Student: The target is the excreted virulence factor EspC from Pseudonocardia, with this sequence: MSDLGEVRAVLAGVAEQLGSAYQQAGIARARLEDAVAVLDGLGEQHSEPLVPAELLQATEELERGLGLITGGASAVADIDARL

The starting minibinder is: DDDDDDDDIIEEIRKLIKLISKLFRKFFSGGDDPGSEELLKEILKLIRKLFKKVDKNDKLKKILKRLLEALEEITEAAEKLSIFRAVINFRR

Predicted structure:
């Protein structure tokens, strides 16, 4: 009774936070892409790639984060549907 | 000082990006990682140091600003993901 209501309230809060996290990860990706553009221009001046390795790695980790967030949101929705 | 100083600062920015990539990996590795707080503190120290060094270079300031903004967003997102993981795992 009240335990089910508390569970639903927690799930609703977590779902809202995961949605917010998804939006924040998208903003972060855009910020990294902006930095890539500036670093790419500076790389021409120094005749060496400044961008590909380290920033690609950061982008890959961020994409994994996006996957975890969307997977978490799906898990919460599945749990909520079974209540 | 001159153009050579820009080369040194750019190398420091590459190191900063490497640390940020490592932090993102810790955030998204699927478990709590207490080392992520210490790494975040190191990254924030380096960002503050670099902002002072690049005060008059608009391009380098933009790079640092975008990296800081990405870091802030991902740090908050990771905290929210950590709450989700705690909820799922609390019922051990």
């Amino acid at each position: 009774m009240s335990d089910l209501g508390e569970v639903r309230a927690v799930l609703a809060g977590v779902a809202e936070q995961l949605g917010s996290a998804y939006q924040q990860a998208g903003i972060a990706r855009a910020r990294l892409e902006d930095a890539v553009a500036v670093l790419d221009g500076l790389g021409e001046q120094h005749s060496e790639p400044l961008v590909p390795a380290e920033l690609l790695q950061a982008t890959e980790e961020l994409e994994r984060g996006l996957g975890l967030i969307t997977g978490g949101a799906s898990a919460v929705a599945d749990i909520d549907a079974r209540l | 000082d001159d153009d050579d100083d820009d080369d040194d600062i750019i190398e420091e920015i590459r190191k900063l990006i490497k640390l940020i990539s490592k932090l993102f990996r810790k955030f998204f590795s699927g478990g709590d990682d207490p080392g992520s707080e210490e790494l975040l503190k190191e990254i924030l120290k380096l960002i503050r140091k670099l902002f002072k060094k690049v005060d008059k270079n608009d391009k380098l300031k933009k790079i640092l600003k975008r990296l800081l903004e990405a870091l802030e967003e991902i740090t908050e997102a990771a905290e929210k993901l950590s709450i989700f993981r705690a909820v799922i795992n609390f019922r051990r």

Tutor: All structures and binding outcomes here are computed from models of the complex, not measured.

Student: The first candidate is E73->A. Binder E73 hydrogen-bonds to target Q24 and rests against Q24, I27 and A28. What happens?

Tutor: Predicted binding is greatly reduced. Alanine touches the same residues but loses the hydrogen bond, and binder E76 and K80 lose theirs too. The glutamate probably supports a polar network around target Q24.

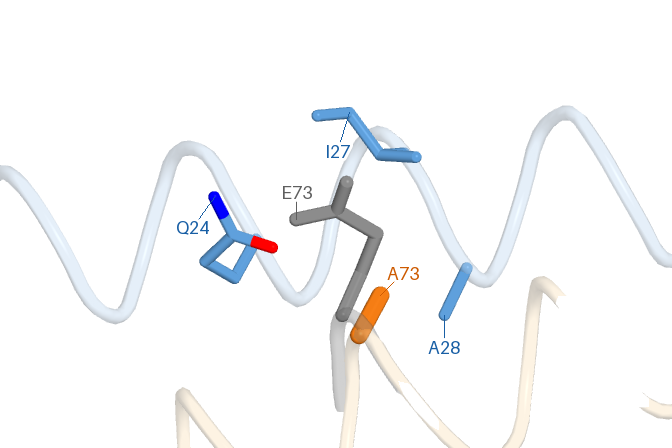
E73->A beside target Q24, I27 and A28, with the old side chain gray, the new one orange and target residues blue. The close-ups each come from a single predicted structure, whose polar contacts are dashed; the text goes by what most predictions agree on, which may be fewer bonds.

Student: What about F84->A? That ring contacts target V14, L18, G72 and V76.

Tutor: Predicted binding is improved, making this the running best. Alanine keeps only L18, while binder L81 gains target I69 and binder I88 gains target V76. Removing the bulky ring may let the helix settle more comfortably.

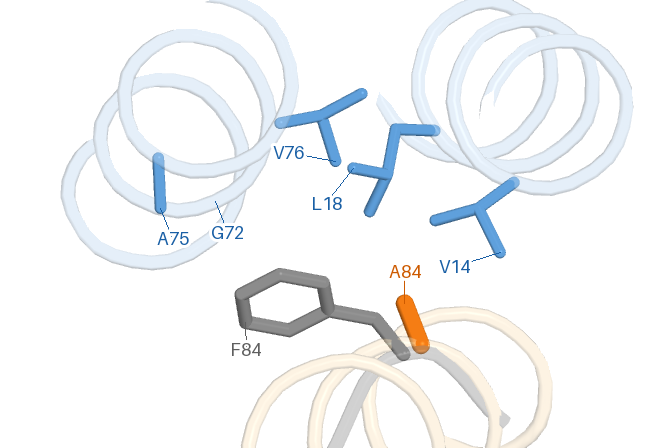
F84->A with target V14, L18, G72, A75 and V76.

Student: Next is R85->Y/V87->A. Binder R85 grazes target L68, and V87 sits against target V14.

Tutor: The pair is expected to reduce affinity sharply. Tyrosine finds no stable partner, alanine hardly reaches V14, and binder L81 leaves target L68. Thinner hydrophobic packing could explain it, though neither mutation can be singled out.

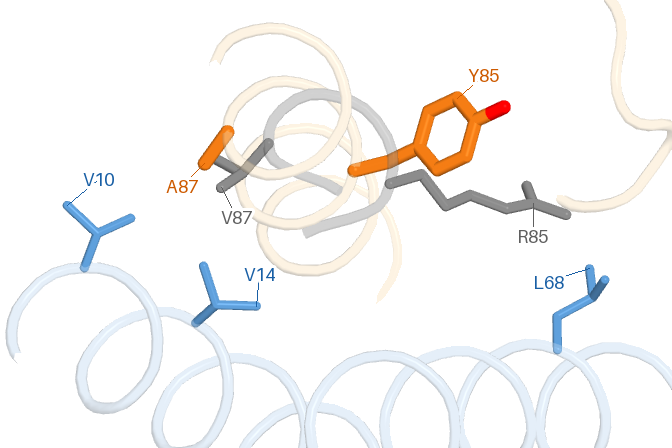
R85->Y/V87->A with target V10, V14 and L68.

Student: And E76->N, where the binder's glutamate hydrogen-bonds to target Q24?

Tutor: There is a large drop in predicted binding. Asparagine only brushes Q24. It can form hydrogen bonds, but is probably too short to make this one.

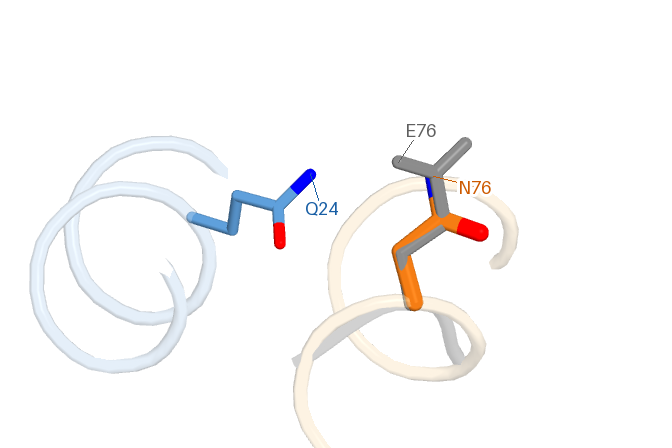
E76->N with target Q24.

Student: How does D7->E fare? In the running best, binder D7 has no lasting contact with the target.

Tutor: Predicted binding is essentially unchanged, so the mutation is not kept. Glutamate preserves the charge and likewise finds no regular partner.

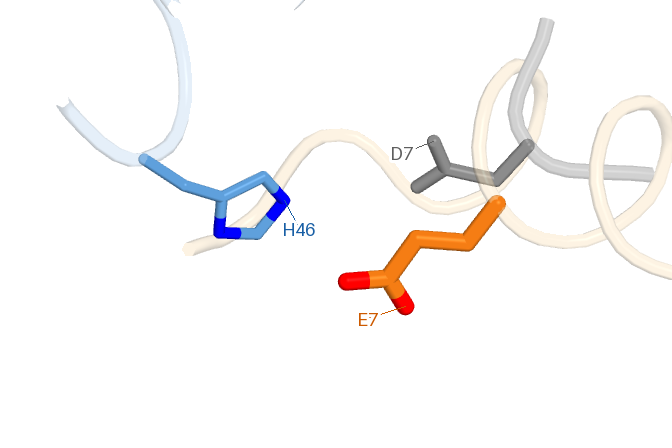
D7->E with target H46.

Student: Now K18->Y/E69->W. Binder K18 lies against target E54, and E69 forms a salt bridge with target R31.

Tutor: Predicted binding is greatly reduced, and the model cannot place the binder reliably. Both aromatics remove a charge opposite to the target's, a plausible cause, but their effects cannot be separated.

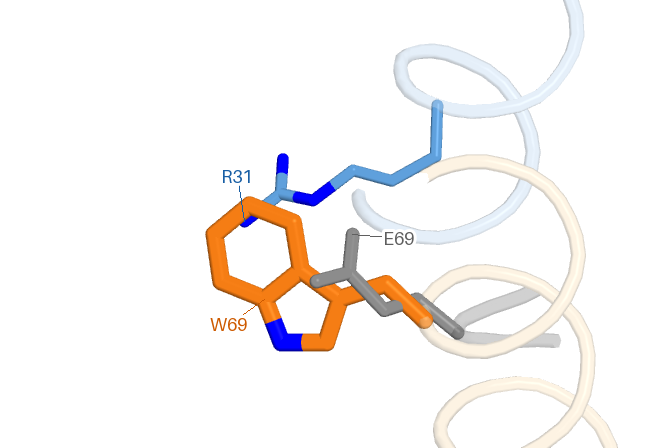
E69->W with target R31.

Student: What of E69->Y/A77->L? Binder E69 pairs with target R31, and A77 nestles against target A21.

Tutor: This is expected to reduce affinity steeply, again with no trustworthy arrangement of the complex. Losing the salt bridge, crowding a close helix contact, or both could be responsible.

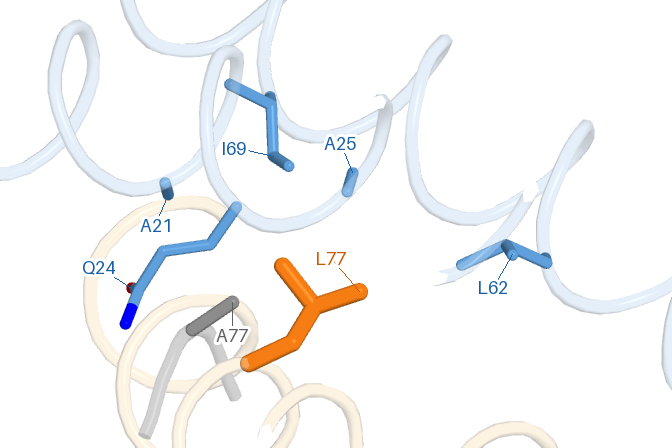
A77->L with target A21, Q24, A25, L62 and I69.

Student: Then comes I17->L/A70->R. Binder I17 touches target P52, E54 and L55, while A70 faces target A28 and L32.

Tutor: Predicted binding falls a long way, and the binder's position is uncertain. A long, charged arginine seems ill suited to alanine's tight nonpolar spot, though the leucine may contribute too.

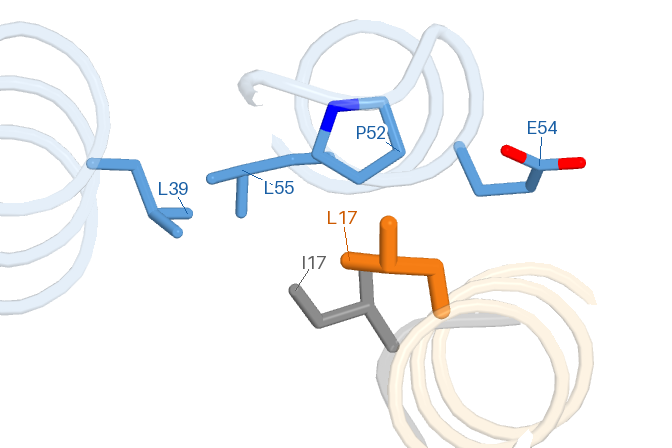
I17->L, laid onto the earlier design's pose, with target L39, P52, E54 and L55.

Student: How about K18->R/E73->M? These binder positions meet target E54 and the Q24, I27 and A28 patch, respectively.

Tutor: Predicted binding is reduced. Arginine gains a salt bridge with E54, while methionine covers the patch without hydrogen-bonding to Q24. As with alanine at 73, that missing bond may matter, but the arginine's share is unknown.

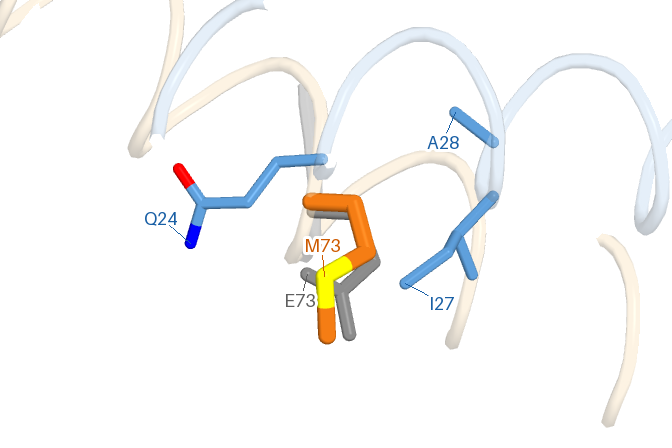
E73->M with target Q24, I27 and A28.

Student: Next, D3->E/S21->R. Binder D3 makes no consistent target contact, and S21 lies against target E54 and A58.

Tutor: The pair is expected to enhance affinity and joins F84->A in the running best. E3 stays out of the interface, R21 lies along target Q57 and A58, and binder F28 gains target L62. Arginine's longer reach is the likelier explanation, although it is not tested alone.

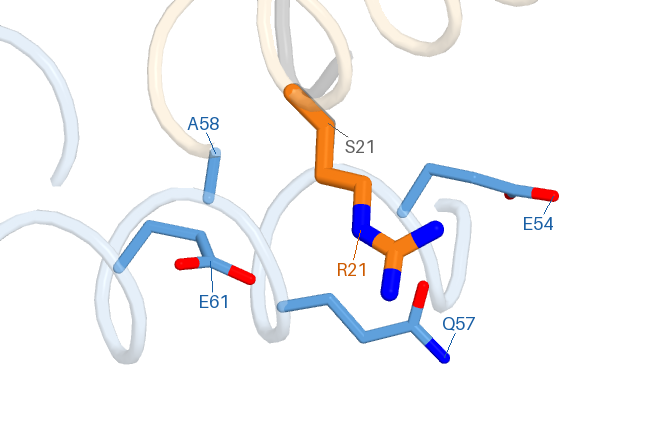
S21->R with target E54, Q57, A58 and E61.

Student: What does I74->Q/V87->L do? Binder I74 fits among target A25, A28 and L62, and V87 meets target V14.

Tutor: Predicted binding is much reduced, with no dependable model of the complex. Burying a polar amide in that hydrophobic pocket could be costly, but the pairing leaves the cause open.

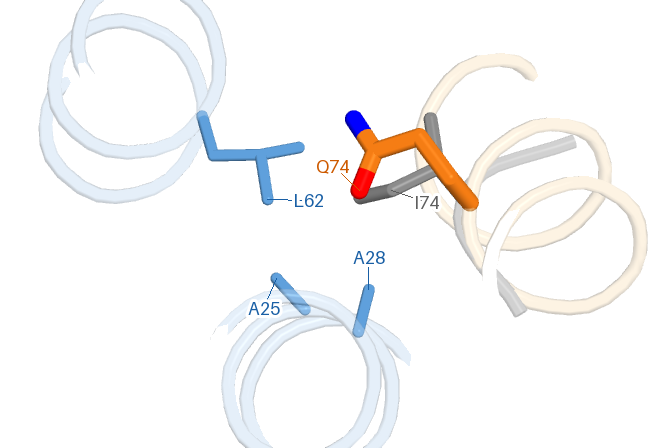
I74->Q, laid onto the earlier design's pose, with target A25, A28 and L62.

Student: And D7->G/K18->R? Binder D7 has no steady partner, while K18 touches target E54.

Tutor: A large reduction in affinity is expected. Arginine still touches E54, this time without a salt bridge. Binder F28 loses its backbone hydrogen bond to target R64, and binder L81 loses target L68. Glycine might loosen the first helix, but the local contacts do not explain the drop.

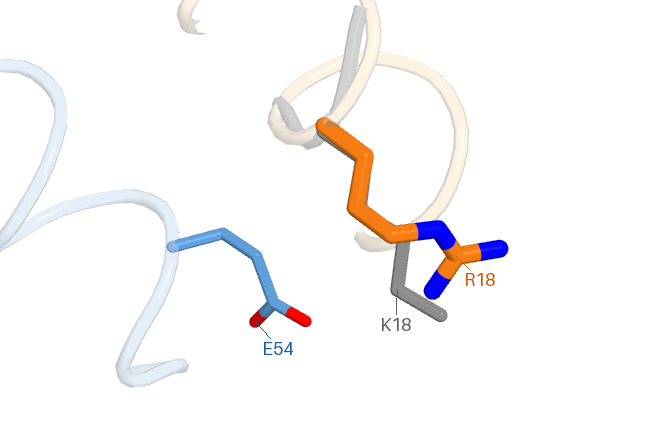
K18->R with target E54.

Student: Now I17->L/L81->M. Binder I17 rests on target P52, E54 and L55, and L81 on target L68 and I69.

Tutor: Predicted binding is strongly reduced. L17 loses P52, and M81 keeps only I69. Both remain hydrophobic, so side-chain shape is probably the issue.

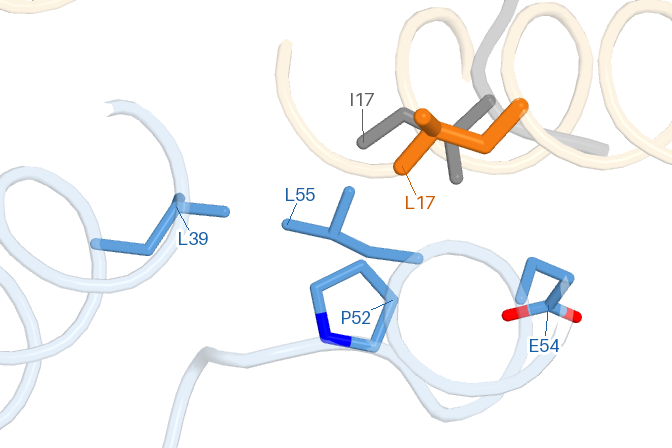
I17->L with target L39, P52, E54 and L55.

Student: What about I17->L/V87->L, changing that same isoleucine and the binder valine beside target V14?

Tutor: Predicted binding is reduced. L17 retains the isoleucine's partners, and L87 adds target G13. Despite some new contacts nearby, binder F28 and L81 both leave target L68, and F28 loses its bond to target R64. Those losses may outweigh the gains.

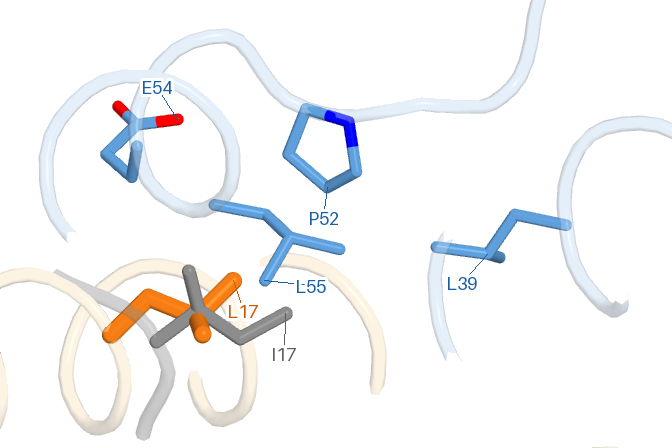
I17->L with target L39, P52, E54 and L55.

Student: And I17->L alone, at its site by target P52, E54 and L55?

Tutor: It is expected to reduce affinity. Leucine touches the same residues, yet binder F28 loses target L62 and binder L81 loses target L68. Different branching may shift how the helices sit. This mutation could account for the decline with V87->L, while the larger drops suggest that A70->R and L81->M add costs of their own.

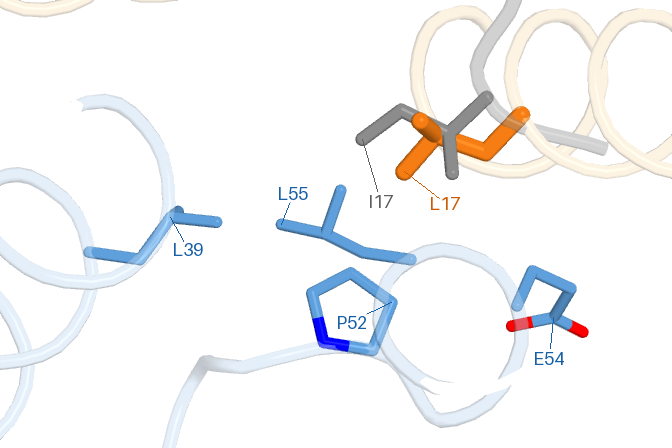
I17->L with target L39, P52, E54 and L55.

Student: What happens with F24->Y/L60->F? Binder F24 lies against target A58, E61 and L62, and L60 skims target L42.

Tutor: Predicted binding is greatly reduced. Tyrosine hydrogen-bonds to the backbone of target E61 and G65, F60 presses against L42, and binder R21 gains a salt bridge with E61. However, Y24 loses A58, binder F28 loses its bond to target R64, and both F28 and L81 leave target L68. The added bulk may disturb the packing, though neither mutation is isolated.

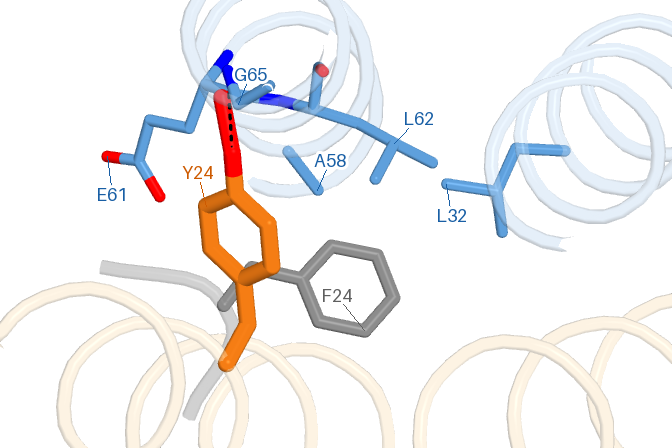
F24->Y with target L32, A58, E61, L62 and G65.

Student: Which design is best overall?

Tutor: The one carrying D3->E/S21->R/F84->A, whose predicted binding is improved over the start: DDEDDDDDIIEEIRKLIKLIRKLFRKFFSGGDDPGSEELLKEILKLIRKLFKKVDKNDKLKKILKRLLEALEEITEAAEKLSIARAVINFRR

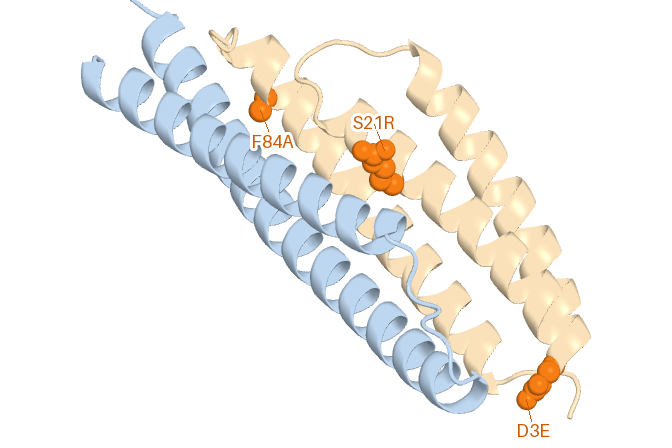
The final complex, with the target pale blue, the binder pale orange and side chains that differ from the start as orange spheres.

Student: So what does this target want from a binder?

Tutor: The predictions favor closely fitted hydrophobic side chains on the binder's first and third helices. Isoleucine is preferred to leucine at 17, against target P52 and L55. Binder F24, F28, I74 and L81 cover the surface around target L62 and L68, and several candidates with reduced predicted binding lose contact with L68. Alanine is favored over phenylalanine at 84. Small residues also appear to suit 70 and 77, though that evidence comes from paired mutations.

Among polar positions, the clearest preference is for binder E73 and E76, both long enough to hydrogen-bond to target Q24. The best model also pairs binder E69 with target R31 and binder R66 with target D34, and lays binder R21 along target Q57 and A58.

The predictions argue against shortening those glutamates and, less directly, against putting bulk or polarity into tight nonpolar sites. A new salt bridge or hydrogen bond is no assurance of better predicted binding when existing contacts are lost.